User: An arginine on a helix of the target, the Rho termination factor N-terminal domain-containing protein from Entotheonella, faces an aspartate of this nanobody.

The target is: MDLSELQRLTVVKLREEALKHQSITGVNGMNKEQLIEALAPVFGIDLEAETRAIKERLAESKGVLKKEIAKLKGERNAALEDHDQDGFDQARKEIKRRKRRLRHMLKAGTV

The starting nanobody is: QVQLQESGGGLVQAGESLRLSCAASGGTDSLQRMGWFRQAPGKEREFVASILVHLGDTYAMDFVKGRFTISRDNSKNTLYLQMNSLKPEDTAVYYCAALKKISLFLRESEADYWGQGTQVTVSS

This is the structural model for those sequences.
């Protein structure tokens, strides 16, 4: 059983599974999240590694956005040189959208 | 502060669809995970589905698998729950919730913000 499967189970089913394991005590007083945390080591699930993977993916996504912004700035500048008003306006719009998203993602790392 | 406002609830027949919305306003830049809970009459509030705000990964309970879809429009700071093939047992008040920290779960006890709820009633 993997983390995705555990997360989809009800509290009742998680309690049923936890009660099979002598290493887990206080099962009836546990909520869903406590049950998953107790069951994770039983199924060889490293919850800290799963959390770290989310953080790593977020950092990678920030890098991709930065590269896209740099490329779009080049397209904006080329459109300006070519007197392509539609191309310039579209590139500016795409830059603004990505800068907004990047700003939101940068704040995610401070919490 | 972040404010969450649910809408889109109502009375529908079994088998029909509804789309719930949760508009987020205020300091929404800090949000990491958003999701939906529901509370049926006489029951404890239960988790339904959540989404990672920035990565888009979704998680949903088995009892709604294939019927409900969670999504978010980042440009509007609005969370959605598309509910298809509704059943009478889906009757509940649906709550939007949000979490500021990076976490594997949207825990009811750790959610930083809650909406006031929207009623969904499914008649047979």
């Amino acid at each position: 059983m993997d983390l995705s499967e555990l997360q989809r189970l009800t509290v009742v089913k998680l309690r049923e599974e936890a009660l099979k394991h002598q290493s887990i005590t206080g099962v009836n007083g546990m909520n869903k999240e406590q049950l998953i945390e107790a069951l994770a080591p039983v199924f060889g699930i490293d919850l800290e590694a799963e959390t770290r993977a989310i953080k790593e993916r977020l950092a990678e996504s920030k890098g991709v956005l930065k590269k896209e912004i740099a490329k779009l700035k080049g397209e904006r500048n080329a459109a300006l040189e070519d007197h392509d008003q539609d191309g310039f306006d579209q590139a500016r719009k795409e830059i603004k959208r990505r800068k907004r998203r990047l700003r939101h993602m940068l704040k995610a790392g401070t919490v | 502060q972040v404010q969450l406002q649910e809408s889109g609830g109502g009375l529908v027949q079994a088998g029909e669809s509804l789309r719930l919305s949760c508009a987020a306003s205020g300091g929404t830049d800090s949000l990491q995970r958003m999701g939906w809970f529901r509370q049926a009459p006489g029951k404890e509030r239960e988790f339904v589905a959540s989404i990672l705000v920035h990565l888009g990964d979704t998680y949903a309970m088995d009892f709604v698998k294939g019927r409900f879809t969670i999504s978010r429009d980042n440009s509007k700071n609005t969370l959605y729950l598309q509910m298809n093939s509704l059943k009478p047992e889906d009757t509940a008040v649906y709550y939007c919730a949000a979490l500021k920290k990076i976490s594997l779960f949207l825990r009811e006890s750790e959610a930083d913000y809650w909406g006031q709820g929207t009623q969904v009633t499914v008649s047979s």

How are substitutions judged?

Model: Every structure and effect is computed, not measured, and comes from comparing predicted interfaces. Each variant is built on, and compared with, the best design so far. Numbering runs sequentially along each chain, not by an antibody scheme.

User: The binder's H54, in CDR2, lies against target L58, H104 and M105, with a backbone hydrogen bond to R101. What does H54→L do?

Model: The variant is predicted to bind better and is carried forward. Leucine keeps the same contacts, so the gain probably comes from a nonpolar side chain suiting the greasy L58 and M105.

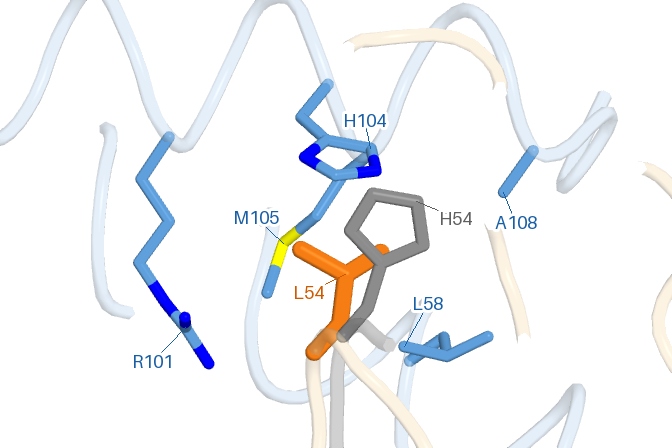
H54→L beside target L58, R101, H104 and M105, with the old side chain gray, the new one orange and target residues blue. Throughout, dashed lines are the polar contacts of just the one model drawn; the text goes by what most predictions agree on, which may be fewer bonds.

User: In CDR3, R107 touches target E33 and forms a salt bridge with E37. What about R107→Y?

Model: Predicted binding improves, so tyrosine stays. It lies against target E33 and I36, and covering that nonpolar isoleucine may be worth more than an exposed salt bridge.

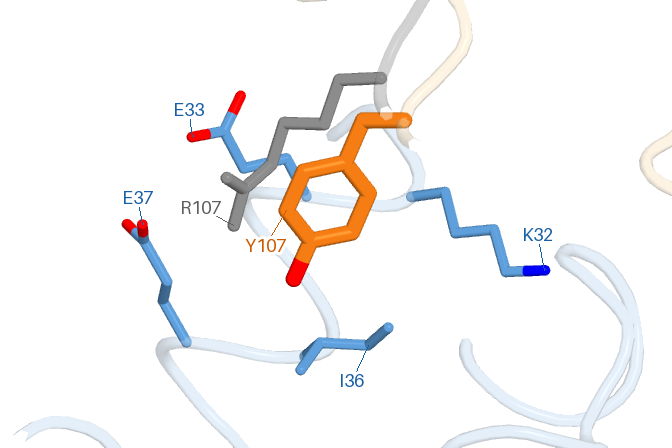
R107→Y near target E33, I36 and E37.

User: The binder's S109 only grazes target N31 and E33. And S109→K?

Model: Binding is predicted to stay about the same, so serine remains. Lysine finds no lasting partner, despite the nearby acid.

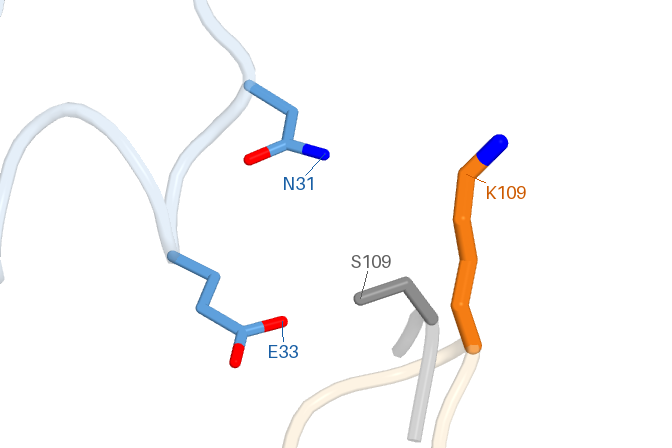
S109→K near target N31 and E33.

User: Binder L52 touches target I54, and L55 touches R57 and L58. Binder L104 meets L47, E50, T51 and I54, its backbone bonding to Q7. What if L52→K, L55→E and L104→W come together?

Model: This variant is predicted to bind far worse and is dropped. It cannot be placed reliably on the target. Two new charges and a bulky ring may disrupt nonpolar packing, but their effects cannot be separated.

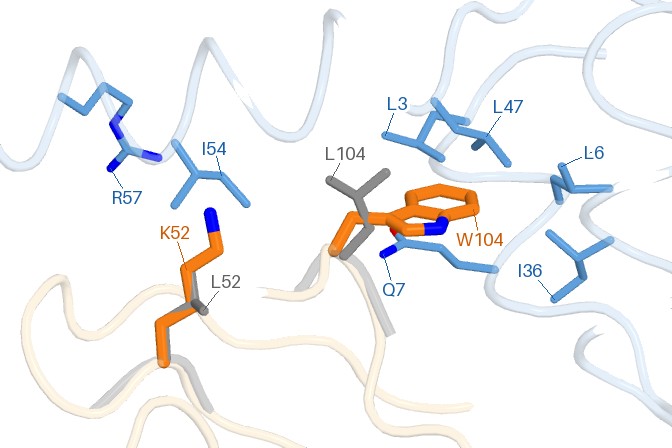
L104→W and L52→K laid onto the earlier design's pose, near target Q7, L47, I54 and R57.

User: What about L55→T alone, at that contact with target R57 and L58?

Model: Again the prediction is far worse binding, with no trustworthy placement, so leucine stays. Shorter, more polar threonine probably cannot cover L58 and the arginine's hydrocarbon stem as well.

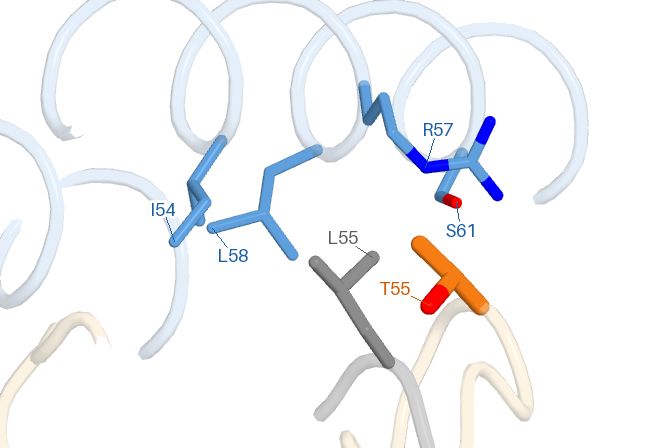
L55→T near target R57 and L58.

User: And L104→I, where the binder's leucine meets target L47, E50, T51 and I54?

Model: Predicted binding hardly changes, and leucine is kept. Isoleucine trades target T51 for L3 and preserves the backbone bond to Q7, suggesting some tolerance in nonpolar shape.

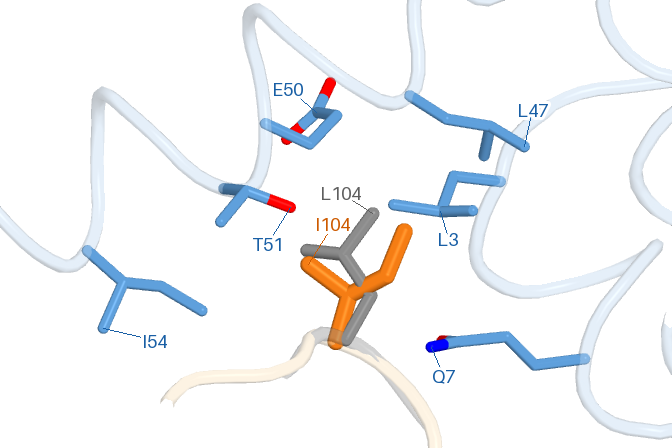
L104→I among target L3, Q7, L47, E50, T51 and I54.

User: Binder F105 sits among target L3, Q7, I36 and L47. How does F105→R fare?

Model: It is predicted to bind worse and is set aside. Arginine holds no steady contact, and neighboring L104 loses its bond to target Q7. This largely hydrophobic patch seems a poor home for a charge.

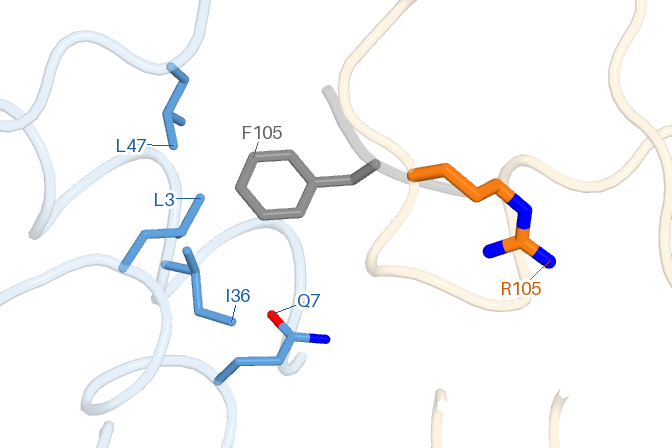
F105→R near target L3, Q7, I36 and L47.

User: Back at binder L55, against target R57 and L58, what does L55→V do?

Model: The variant is predicted to bind far worse and is discarded. Valine touches both residues, but the nanobody shifts and loses backbone bonds to target R101 and H104. Valine and threonine are both short and branch near the backbone, so leucine's reach and shape appear to matter beyond its greasiness.

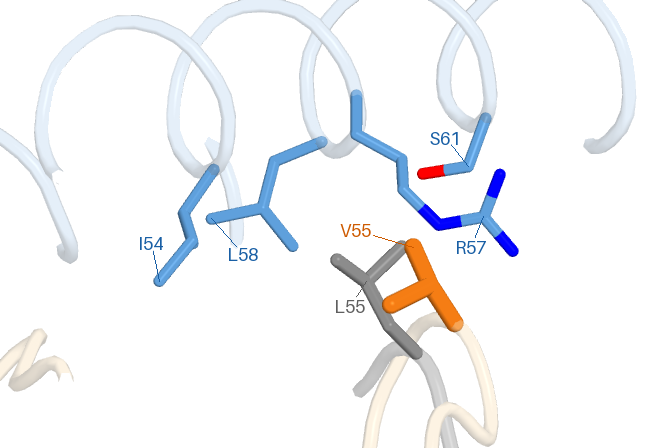
L55→V near target I54, R57 and L58.

User: Binder I102 touches target I54 and K55, Y107 touches E33 and I36, and E110 lies against E33. What about I102→F, Y107→R and E110→D together?

Model: Worse binding is predicted, and none is kept. F102 adds target T51, R107 pairs with E33 but leaves I36, and D110 still sits near a like charge. Giving up tyrosine may contribute, given its earlier gain, but this variant isolates nothing.

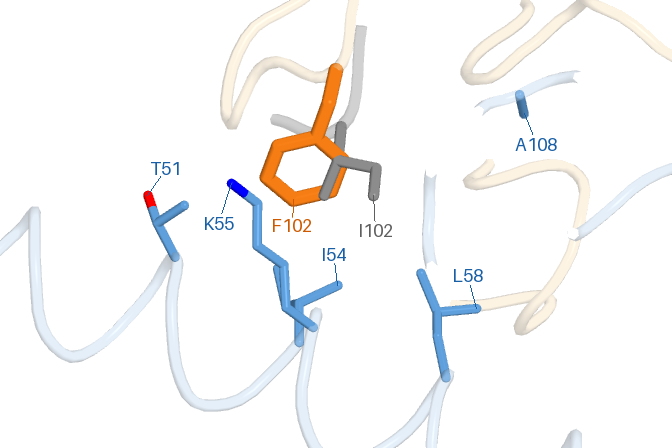
I102→F near target T51, I54 and K55.

User: The binder's D57 forms a salt bridge with the target's R57. What happens with D57→N?

Model: Predicted binding becomes far worse, so aspartate stays. Asparagine still hydrogen-bonds to the arginine and is nearly the same size, which points to the negative charge as the important feature.

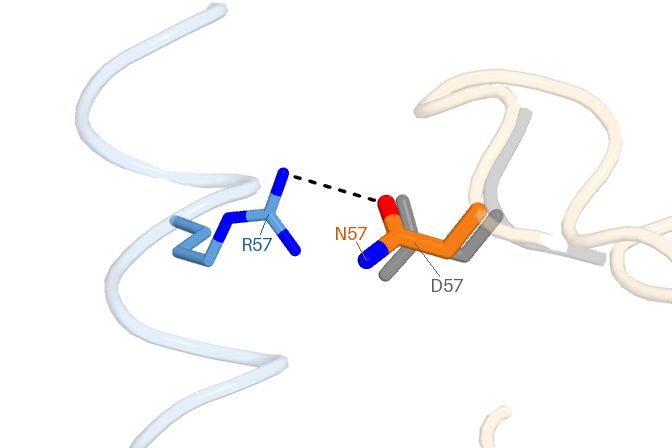
D57→N facing target R57.

User: In CDR1, D29 contacts target H104 and pairs with K107. Binder L54 lies against L58, H104 and M105, and I102 against I54 and K55. What of D29→E, L54→Y and I102→W?

Model: Together they are predicted to bind worse and are dropped. E29 pairs with target R100 instead, Y54 loses L58 and H104, and W102 keeps only I54. The rings may be too bulky, though no single substitution can be blamed.

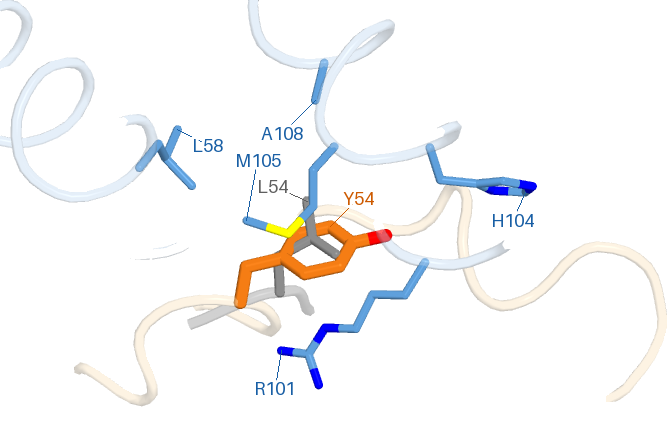
L54→Y near target L58, R101, H104 and M105.

User: Binder Y107 rests on target E33 and I36. And Y107→W?

Model: There is little predicted difference, so tyrosine remains. Tryptophan keeps both contacts and adds target K32, so either ring seems able to cover this surface.

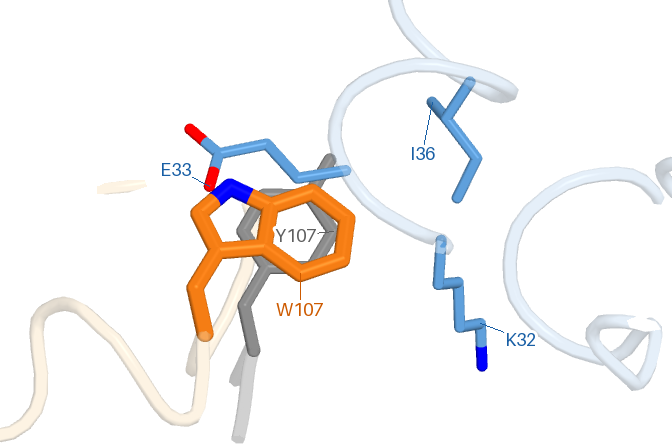
Y107→W beside target K32, E33 and I36.

User: What about S109→T, at the binder's faint contact with target N31 and E33?

Model: The variant is predicted to bind about as well and is not adopted. Threonine also just brushes them, consistent with a peripheral position.

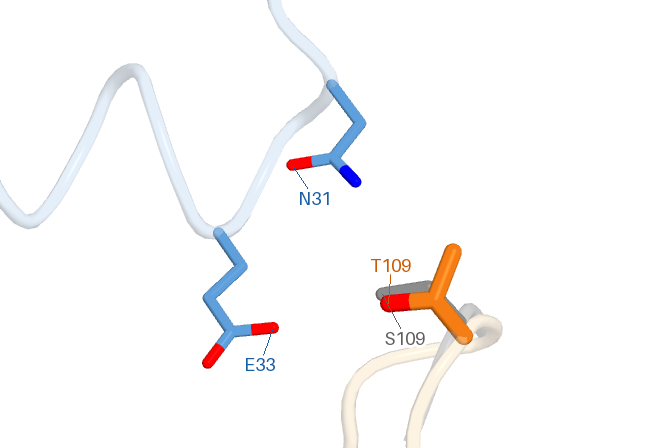
S109→T beside target N31 and E33.

User: And I102→V, where the binder meets target I54 and K55?

Model: Predicted binding is essentially level, and isoleucine stays. Valine keeps those contacts and also meets target L58 and A108, so a smaller aliphatic side chain apparently suffices.

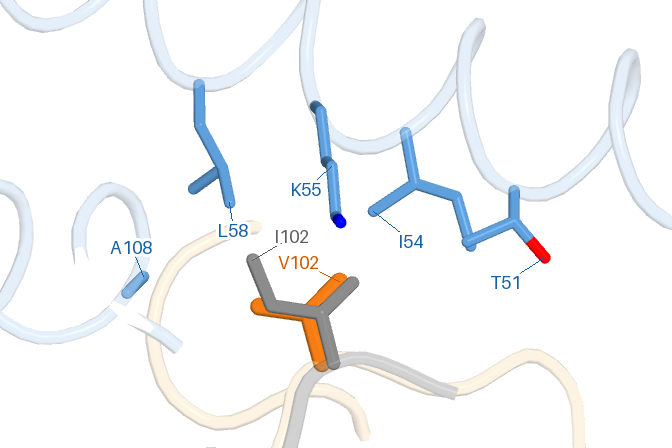
I102→V among target I54, K55, L58 and A108.

User: Binder E110 lies against target E33. What does E110→T do?

Model: This one is predicted to bind better and becomes the best design so far. Threonine scarcely reaches E33, while binder Y107 gains contact with target K32. Relief of repulsion between the two acids is the likely reason.

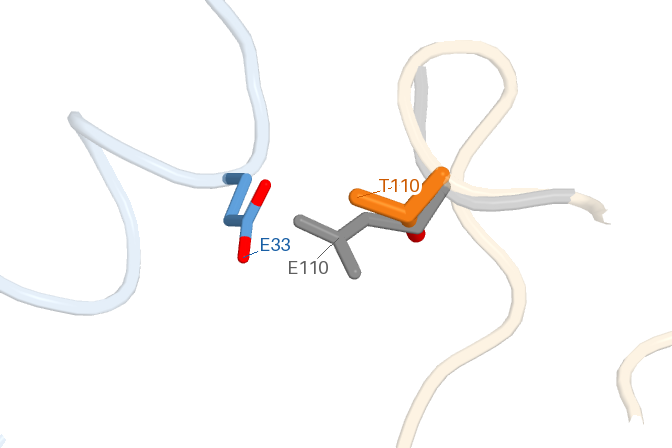
E110→T near target E33.

User: In CDR2, Y59 touches target Q7. How about Y59→R?

Model: The prediction is about even, so it is not kept. Arginine also lies against Q7. Binder S109 gains a hydrogen bond to target E33 while L104 loses its bond to Q7, perhaps canceling out.

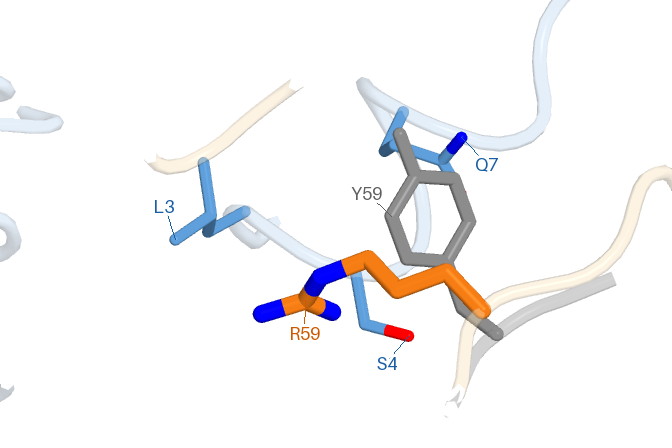
Y59→R near target L3, S4 and Q7.

User: Suppose Y59→R, at that Q7 contact, comes with L104→M and F105→M. Binder L104 now touches target L3, L47, E50 and I54, with a backbone bond to Q7, and F105 touches L3, L6, Q7, I36 and L47.

Model: The combination is predicted to bind better, and all three are kept. R59 touches target L3 and hydrogen-bonds to Q7. M104 lies against E50 with a backbone bond to T51, and M105 meets L3, Q7 and L47. Framework E44 gains contacts with target T10 and V11, while D62 loses its salt bridge to R8. Flexible methionines may let the binder resettle. Since Y59→R alone changes little, they probably contribute, but neither is tested separately.

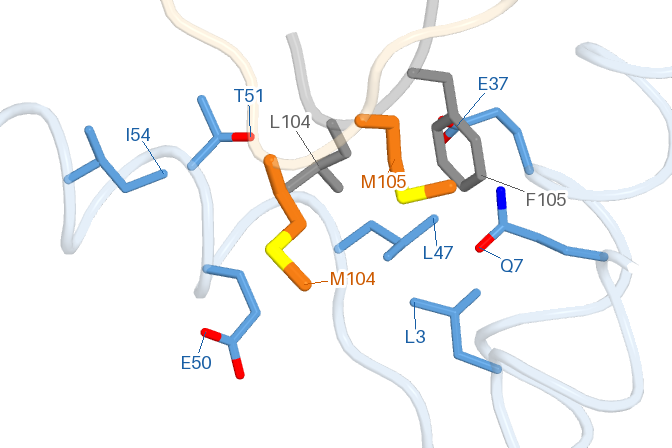
L104→M and F105→M near target L3, Q7, L47, E50 and T51.

User: Which design is best overall, and what does this target want?

Model: That last variant, carrying H54→L, Y59→R, L104→M, F105→M, R107→Y and E110→T, is predicted to bind far better than the start, with a confidently modelled interface.

Its sequence is: QVQLQESGGGLVQAGESLRLSCAASGGTDSLQRMGWFRQAPGKEREFVASILVLLGDTRAMDFVKGRFTISRDNSKNTLYLQMNSLKPEDTAVYYCAALKKISMMLYESTADYWGQGTQVTVSS

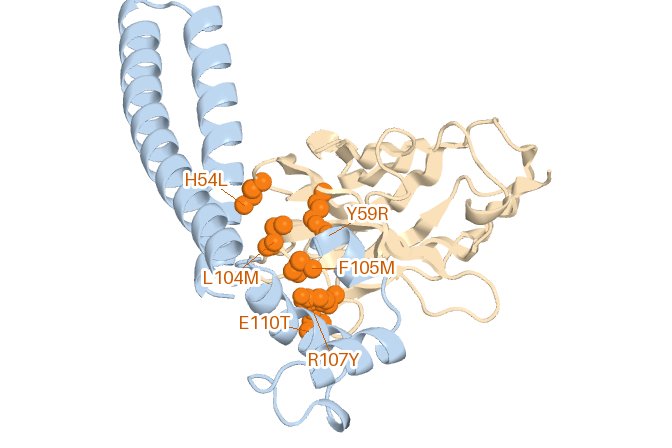
The final complex, target pale blue and binder pale orange, with side chains that differ from the start as orange spheres.

The predictions favor a firm hold around target R57 and L58, with a negative charge at binder position 57 and leucine at 55. These are the most sensitive positions tested singly. Leucine at binder 54 suits the neighboring patch of target L58, H104 and M105.

In CDR3, they favor a modest aliphatic side chain at 102, nonpolar ones at 104 and 105, an aromatic ring at 107 over target I36, and a neutral residue at 110 beside target E33. Binder position 109 tolerates both substitutions tried.

They argue against shortening binder L55, neutralizing D57, putting arginine at 105 or leaving an acid at 110. Large rings at 102 also look unpromising, though they appear only alongside other substitutions.